Swapping side chains on a minibinder for a Vibrio DUF3293 protein

A cysteine sits on a helix of the target, a DUF3293 domain-containing protein from Vibrio, among serines, a methionine and charged residues. Nearby strands add a patch of leucine, valine and isoleucine. An 89-residue minibinder faces this site, mainly with its second helix. All structures and outcomes here are computed, and no affinity is measured.

Target sequence: MKIDAHLWEAYSDPYFDFYRIPVSNNYAIITGWNRYGKLQSYQDNQLQNNQLISAIPVIEPIKVDVGNRGFTWFEESYAVELSMCSARELGVKFAQNAIYYVVDGELLLLACVEDKVRIIGPIKDRYCKRIT

Starting binder: MLEFSPGETREQKIEKVKRELEEVDKSFEERLEVTLKRYDEALEKLESGDRSPPSIQEYRVPKILLYMIFSDYPEIMERLKKLLKELEQ

In silico complex, binder last:
């Protein structure tokens, strides 16, 4: 499935509020929120994320809020040490258009189905705390 | 992702996995051919002197895609071969 160009551009400027900064420099960031890129209720998003957590085969996924700079929107997500293949498959399973992946500290935007990638830059430049 | 329907026989599932193995090979070859062409085109731009940030990005993306294609293929093939072995028991 080809990803909409406007969504791709929106995904290309992310900020990350990690509950704990990952020690690894190689991991995926995946969410079950807003299946098919459509706004969903908080309850439905939590149900999908509970299923996502159950499908993750790693010891301790790290919670991370992913959103725009001001976090006027965000999605509750998980940083998970998976191969690119496994991470994209998990994204497809949870009806995501794209996922994030970190390789040696560099942040990538990966489409889940097509061979489409954008290099965003060092993830450390994208850390941000959500102000409540 | 390979899925089975309710009511499929063991033999039908085996046939489905064998067809999927063939499709994975075909997909690998097609993805590789397209990506190598992109890589060659991006490299030609760099060698012609275009070192702009967009042209550097166009060069780096196919390299990442090649990494993905070469990582995907053995992982998927091993899973399908394991599934086929289990179905044939």
């Amino acid at each position: 499935m080809k990803i909409d160009a406007h969504l791709w551009e929106a995904y290309s400027d992310p900020y990350f509020d990690f509950y704990r900064i990952p020690v690894s420099n190689n991991y995926a960031i995946i969410t079950g929120w807003n299946r098919y890129g459509k706004l969903q209720s908080y309850q439905d998003n939590q149900l999908q994320n509970n299923q996502l957590i159950s499908a993750i085969p790693v010891i301790e996924p790290i919670k991370v809020d992913v959103g725009n700079r001001g976090f006027t929107w965000f999605e509750e997500s998980y940083a998970v040490e998976l191969s690119m293949c496994s991470a994209r498959e998990l994204g497809v399973k949870f009806a995501q258009n794209a996922i994030y992946y970190v390789v040696d500290g560099e942040l990538l935007l990966l489409a889940c189905v097509e061979d489409k990638v954008r290099i965003i830059g060092p993830i450390k430049d994208r850390y941000c705390k959500r102000i409540t | 992702m390979l899925e089975f329907s309710p009511g499929e026989t063991r033999e039908q599932k085996i046939e489905k996995v064998k067809r999927e193995l063939e499709e994975v090979d075909k997909s690998f070859e097609e993805r590789l051919e397209v990506t190598l062409k992109r890589y060659d085109e991006a490299l030609e731009k760099l060698e012609s002197g275009d070192r702009s940030p967009p042209s550097i990005q166009e060069y780096r993306v196919p390299k990442i895609l090649l990494y993905m294609i070469f990582s995907d293929y053995p992982e998927i093939m091993e899973r399908l071969k394991k599934l086929l072995k289990e179905l044939e028991q």

Each variant makes swaps in the binder and is compared with the current lead, the best design up to that point. Paired swaps share one outcome.

The first variant combines p.Glu75Pro and p.Ile76Ala in the second helix. Glu75 hydrogen-bonds to the target's Ser83 and Ser86, and both old residues rest against its Cys85. After these swaps, the predicted affinity is far lower. Neither new residue keeps a lasting contact. Proline cannot supply the side-chain hydrogen bonds and may distort the helix, while alanine is probably too short to reach the cysteine.

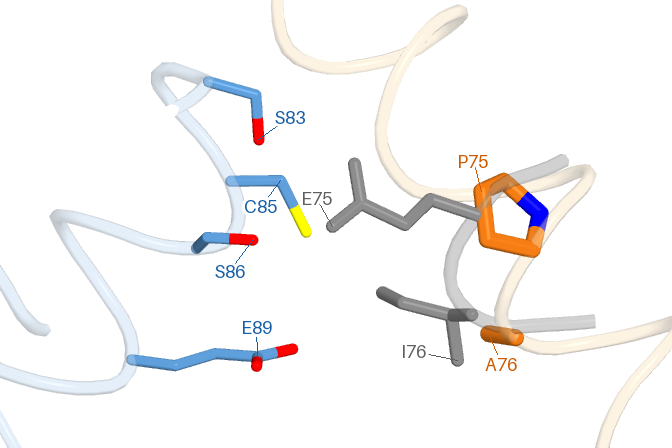
The swaps p.Glu75Pro and p.Ile76Ala near target Ser83, Cys85, Ser86 and Glu89, with old side chains gray, new ones orange and target residues blue. Throughout, dashed lines are the polar contacts of just the one model drawn; the discussion ignores those that don't recur across predictions.

Next come p.Leu65Tyr and p.Met68Phe, also in the second helix. Leu65 lies against the target's Asp115 and Val117, and Met68 against its Met84 and Arg88. This variant is expected to leave the binder much less able to bind. It cannot be placed reliably on the target, so its contacts are unknown. Rigid aromatic rings may be too bulky where slimmer chains fit.

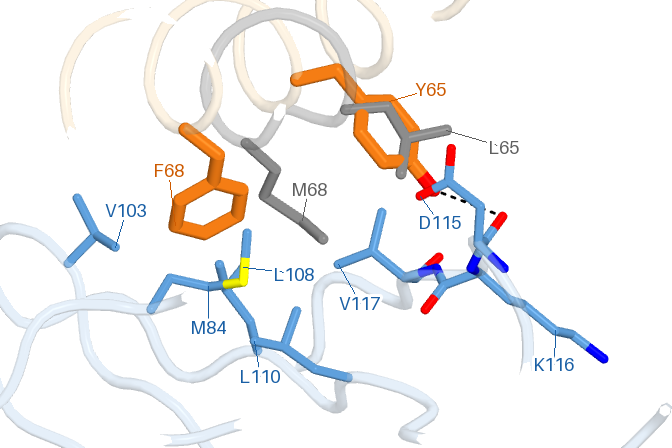
The swaps p.Met68Phe and p.Leu65Tyr beside target residues including Met84, Leu108, Asp115 and Val117.

Another variant pairs p.Arg38Val in the first helix with p.Arg60His in the second. Arg38 only grazes the target's Asp115, whereas Arg60 forms a salt bridge with its Glu106 and leans on its Ile119. With these swaps, the binder is predicted to grip far worse. No trustworthy arrangement emerges. Histidine, shorter and mostly neutral, plausibly gives up the salt bridge, though the valine may matter too.

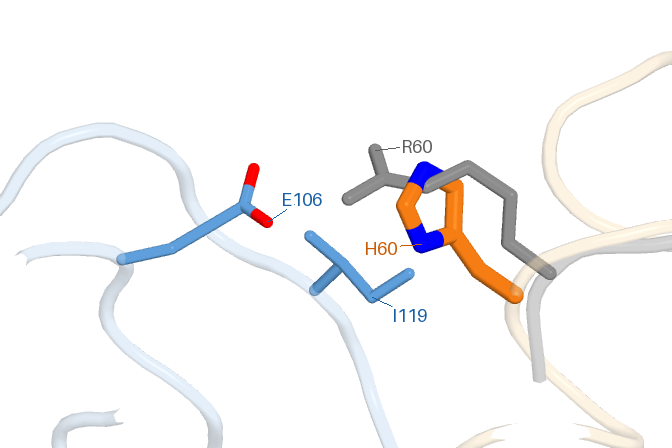
The swap p.Arg60His near target Glu106 and Ile119, with the variant laid onto the earlier design's pose.

The swaps p.Arg60Val and p.Glu75Lys alter both Arg60, the partner of target Glu106 and Ile119, and Glu75, which meets target Ser83, Cys85 and Ser86. Afterwards, the computed affinity is much lower. The binder's placement is again uncertain. Valine cannot form a salt bridge, and lysine cannot accept hydrogen bonds as a carboxylate does, so the binder may lose an anchor at each end of the site.

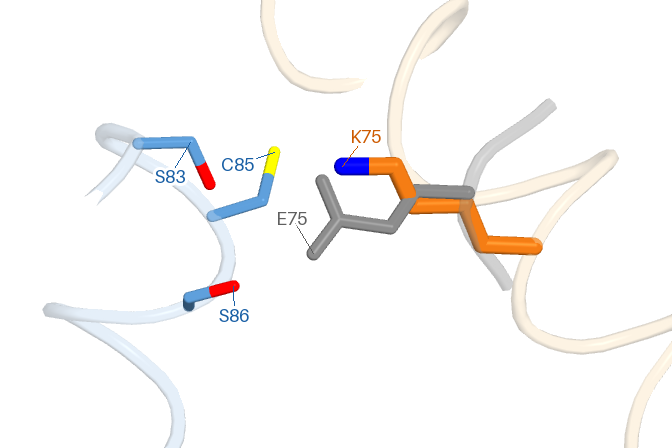
The swap p.Glu75Lys beside target Ser83, Cys85 and Ser86.

The following variant couples p.Arg60Val with p.Tyr67Arg. Arg60 again starts against target Glu106 and Ile119, while Tyr67 touches target Met84. This variant is expected to leave the binder less able to bind. Val60 still meets Ile119 but loses the salt bridge, and Arg67 finds no regular partner. The drop is milder than when the same valine accompanies Lys75, suggesting that lysine at 75 costs more than arginine at 67.

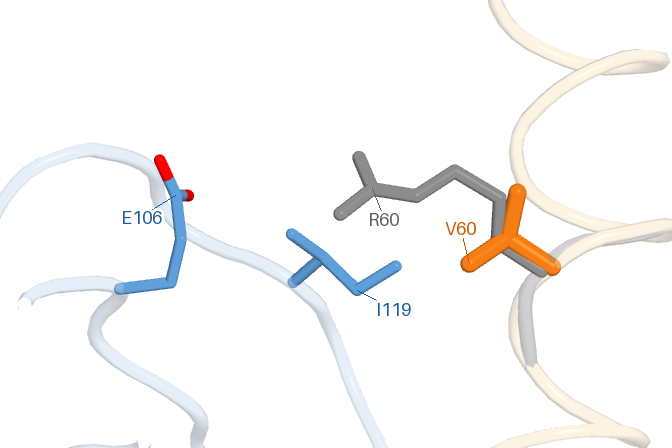
The swap p.Arg60Val beside target Glu106 and Ile119.

Now p.Glu75Asn and p.Ile76Trp replace two residues that cover the target's Cys85, with Glu75 also bonding to its serines. With this pair, the modelled grip is far worse. The complex is too uncertain to show contacts. Asparagine can hydrogen-bond but is shorter and uncharged, and tryptophan may crowd the cysteine.

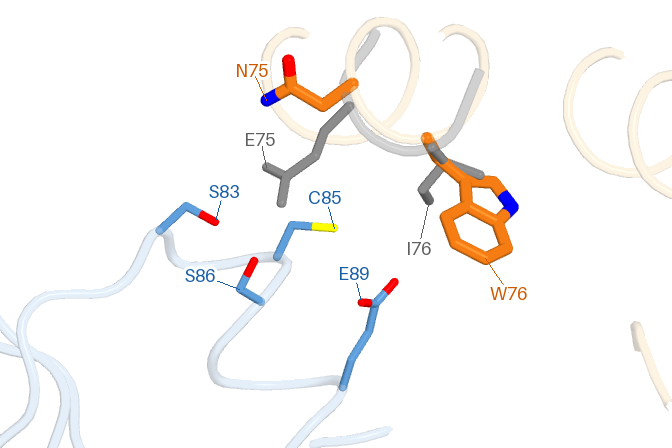
The swaps p.Glu75Asn and p.Ile76Trp near target Ser83, Cys85, Ser86 and Glu89, with the variant laid onto the earlier design's pose.

The next pair is p.Val34Lys in the first helix and p.Leu80Asp in the second. Neither old residue touches the target consistently. After these swaps, the predicted affinity is higher, and the variant becomes the current lead. Lys34 and Asp80 also stay clear of the target, so contacts do not explain the gain. Trading nonpolar side chains for charged ones might affect the binder's own shape or surface charge.

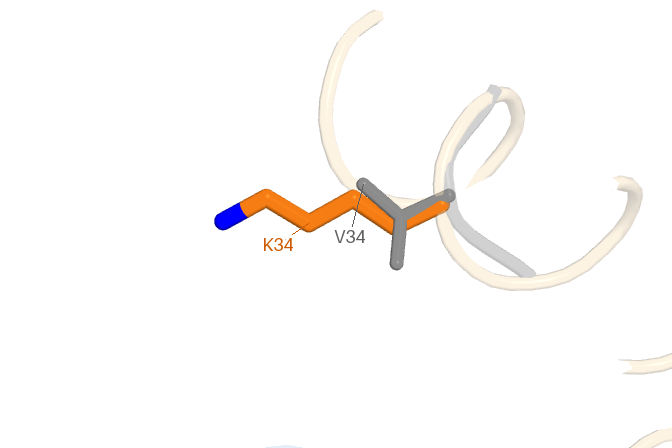
The swap p.Val34Lys, with no target residue close enough to be drawn.

On that background come p.Leu36Gln in the first helix and p.Pro62Gln in the second, both at positions without lasting target contact. This variant is expected to leave the binder better able to bind, and both swaps are carried forward. Neither glutamine engages the target. Elsewhere, the binder's Leu65 gains contact with target Lys116, while its Gln57 loses a hydrogen bond to the backbone of target Ile119 and its Val61 leaves target Val117. Removing a proline could let the helix settle differently, but that swap is not tested alone.

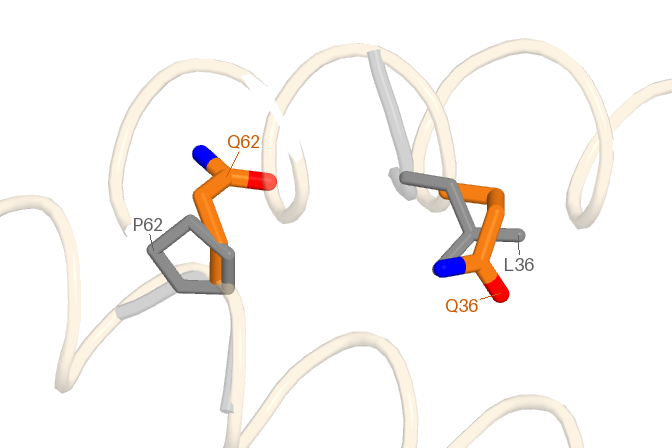
The swaps p.Leu36Gln and p.Pro62Gln, with no target residue near enough to appear.

Then p.Glu3Leu, in the N-terminal loop, joins p.Leu65Ser. In the current lead, Glu3 forms a salt bridge with target Lys93, and Leu65 lies across target Asp115, Lys116 and Val117. With these swaps, the binder is predicted to grip much worse. Leu3 has no stable partner and Ser65 merely brushes Asp115 and Val117, although the binder's Met68 now reaches Val117. Losing both a charge pair and nonpolar cover probably outweighs that addition.

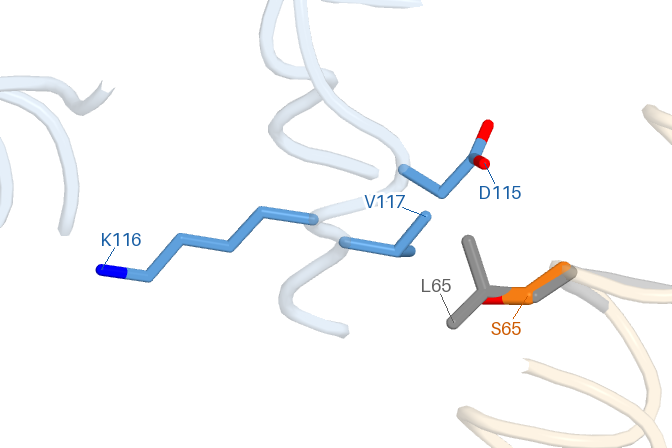
The swap p.Leu65Ser beside target Asp115, Lys116 and Val117.

A further variant carries p.Glu75Asp and p.Arg79His. Glu75 meets target Ser83, Cys85 and Ser86, and Arg79, a helical turn later, forms a salt bridge with target Glu89. After these swaps, the computed affinity is far lower. Both new residues lose touch with the target. The binder's Asp72 and Ile76 also leave target Cys85, and its Met1 leaves Glu89. Aspartate keeps the charge but is one carbon shorter, hinting that reach matters, though the histidine could account for the loss as well.

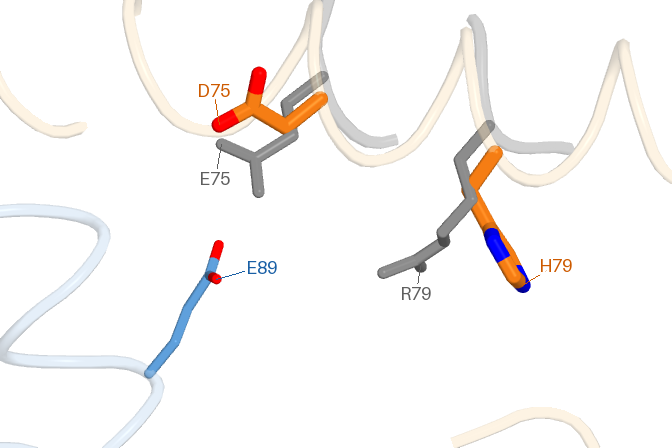
The swaps p.Glu75Asp and p.Arg79His near target Glu89, with the old binder laid onto the new pose.

Next, p.Ser5Thr accompanies p.Arg79Ser. Ser5 sits in the N-terminal loop without a regular target partner, while Arg79 pairs with target Glu89. This variant is expected to leave the binder far less able to bind. Neither new residue holds a contact, and the binder's Met1 slips off Glu89. The missing salt bridge is the likelier cause, since serine has neither arginine's length nor its charge.

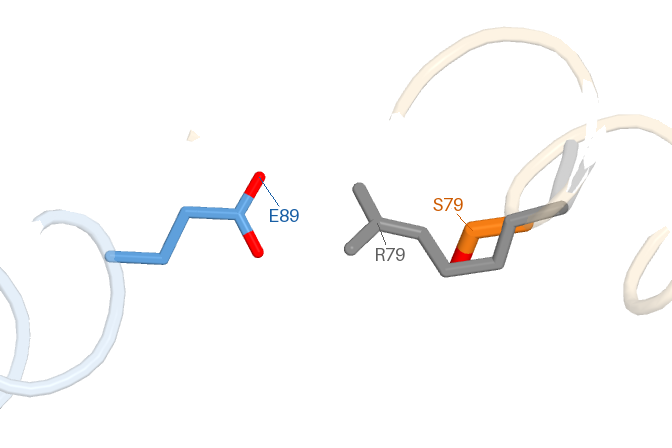
The swap p.Arg79Ser near target Glu89.

The swaps p.Tyr67Met and p.Arg79Trp follow. Tyr67 has no persistent target contact in the current lead, and Arg79 bridges to target Glu89. With this pair, the modelled grip is much worse. Neither Met67 nor Trp79 settles against the target. Size apparently cannot substitute for positive charge opposite the glutamate, a reading that also fits the histidine and serine variants.

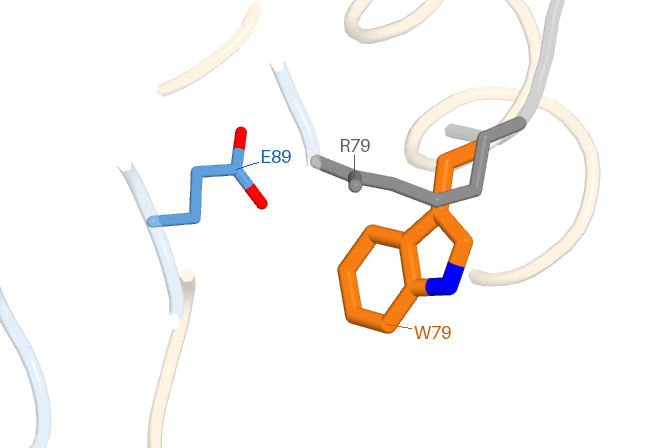
The swap p.Arg79Trp near target Glu89.

Another variant joins p.Arg31Ala, in the first helix, to p.Glu75Phe. Arg31 forms a salt bridge with target Asp115 but lies near the like charge of target Arg88. Glu75 touches the target's serines and cysteine. After these swaps, the predicted affinity is far lower. Both new residues lack contacts, and the binder shifts. Its Lys34 and Arg38 now pair with Asp115, and its Gln57 regains the backbone bond to target Ile119. Meanwhile its Met1, Ile64 and Leu65 leave target Glu89, Val117 and Asp115, respectively. The new polar links seem unable to make up for the lost anchors and packing.

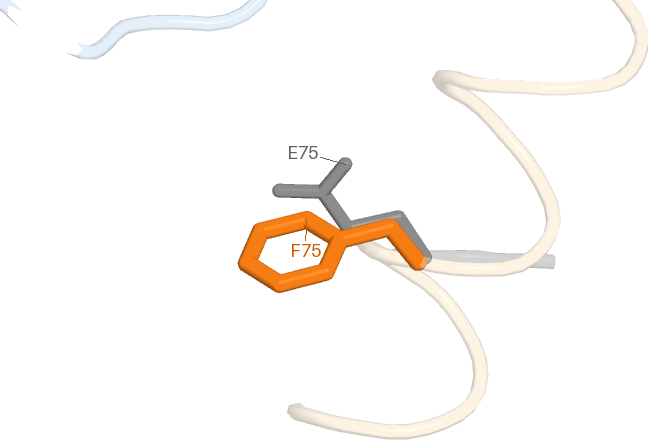
The swap p.Glu75Phe, with the old binder laid onto the new pose and no target residue close enough to be drawn.

Now come p.Leu2Ile in the N-terminal loop and p.Pro74Ala in the second helix. Neither old residue has a lasting target contact. This variant is expected to leave the binder better able to bind, and it becomes the current lead. The new residues make no lasting contact either, and the binder's Met1 stops resting on target Glu89, so contacts do not account for the gain. Alanine suits helices and might steady the neighbouring Glu75, but its effect cannot be separated from the isoleucine's.

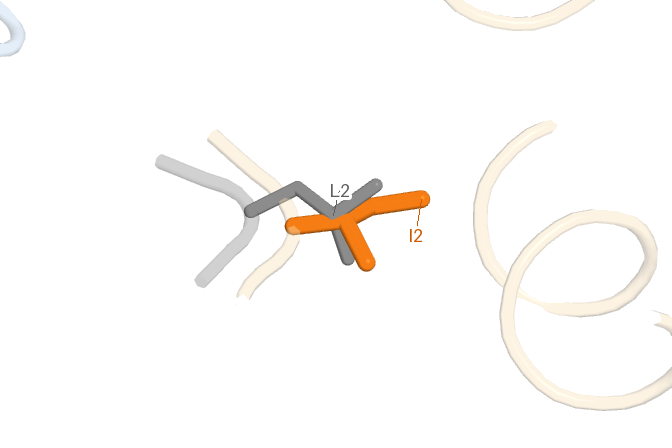
The swap p.Leu2Ile, with no target residue within drawing distance.

The next variant combines p.Arg31Gln and p.Val61Phe. Arg31 pairs with target Asp115 close to target Arg88, and Val61, in the second helix, now touches target Ile119. With these swaps, the binder is predicted to grip far worse. No dependable placement is found. Glutamine removes the salt bridge along with any repulsion, and phenylalanine may be too large to sit against the strand.

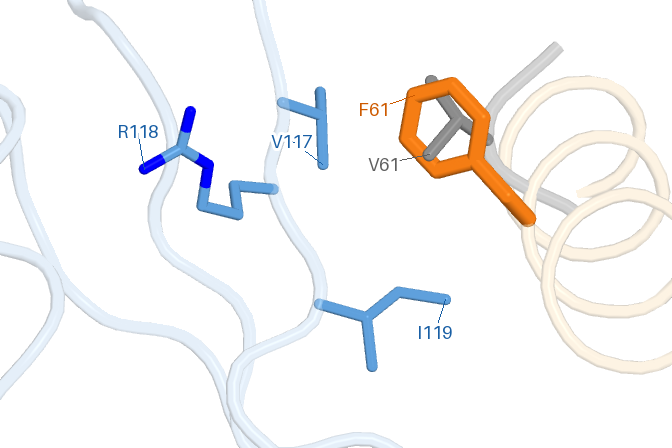
The swap p.Val61Phe beside target Val117, Arg118 and Ile119.

Another pair is p.Met68Leu and p.Ile76Thr. Met68 contacts target Met84, Arg88 and Asp115, and Ile76 covers target Cys85. After these swaps, the computed affinity is lower. Leu68 keeps Met84 and Arg88 but loses Asp115. Thr76 leaves the cysteine and only skims target Glu89, and the binder's Glu75 loses its bond to target Ser86. Leucine's shorter reach and threonine's smaller, more polar side chain probably loosen the fit, so the current lead stands.

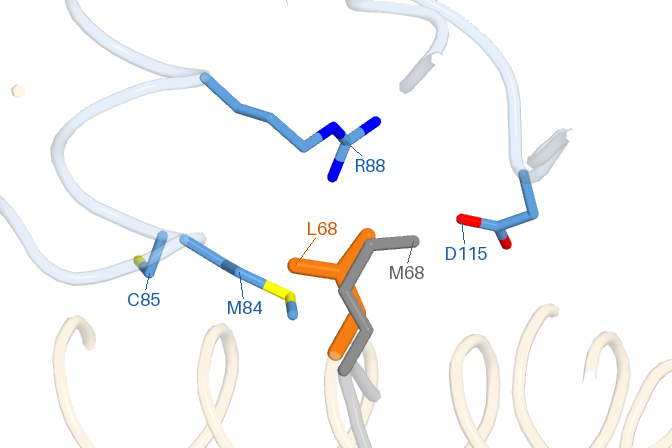
The swap p.Met68Leu among target Met84, Cys85, Arg88 and Asp115.

The best design overall carries p.Leu2Ile, p.Val34Lys, p.Leu36Gln, p.Pro62Gln, p.Pro74Ala and p.Leu80Asp. It is predicted to bind far better than the starting binder, and its interface is modelled with confidence.

Final binder: MIEFSPGETREQKIEKVKRELEEVDKSFEERLEKTQKRYDEALEKLESGDRSPPSIQEYRVQKILLYMIFSDYAEIMERDKKLLKELEQ

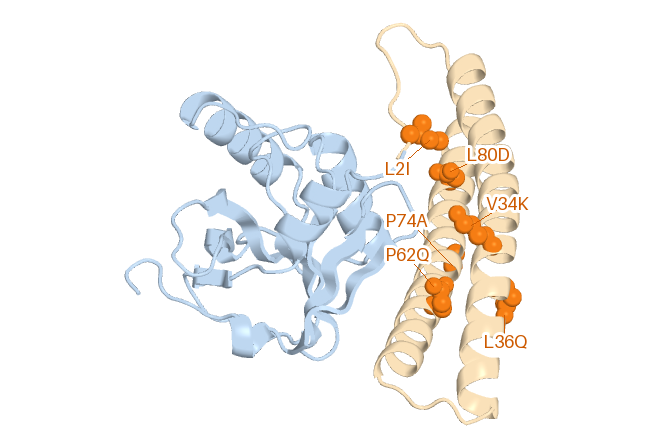
The whole final complex, with the target pale blue, the binder pale orange and side chains that differ from the start as orange spheres.

For this target, the predictions favor a helix with a nonpolar middle and well-matched charges around it. The binder's Val61, Ile64 and Leu65 cover the strand region around target Leu108, Val117 and Ile119. Its Tyr67 and flexible Met68 meet target Met84, and its Ile76 meets target Cys85. Glutamate at binder position 75 reaches target Ser83 and Ser86, and every variant replacing it is predicted to bind far worse. The binder's Arg31, Arg60 and Arg79 suit the target's acidic Asp115, Glu106 and Glu89, while its Asp72 and Glu3 suit the basic Arg88 and Lys93. Ile64 and Asp72 are never swapped, so their roles rest on modelled contacts alone.

The predictions argue against shortening or neutralizing the charged partners, putting aromatic rings at 61, 65, 68 or 76, or shrinking 65 or 76, although each such swap is tested only in a pair. The predicted gains all come from positions without lasting target contact, and two of the three remove a proline from the binding helix. What they favor is keeping the contact residues and refining the scaffold that presents them.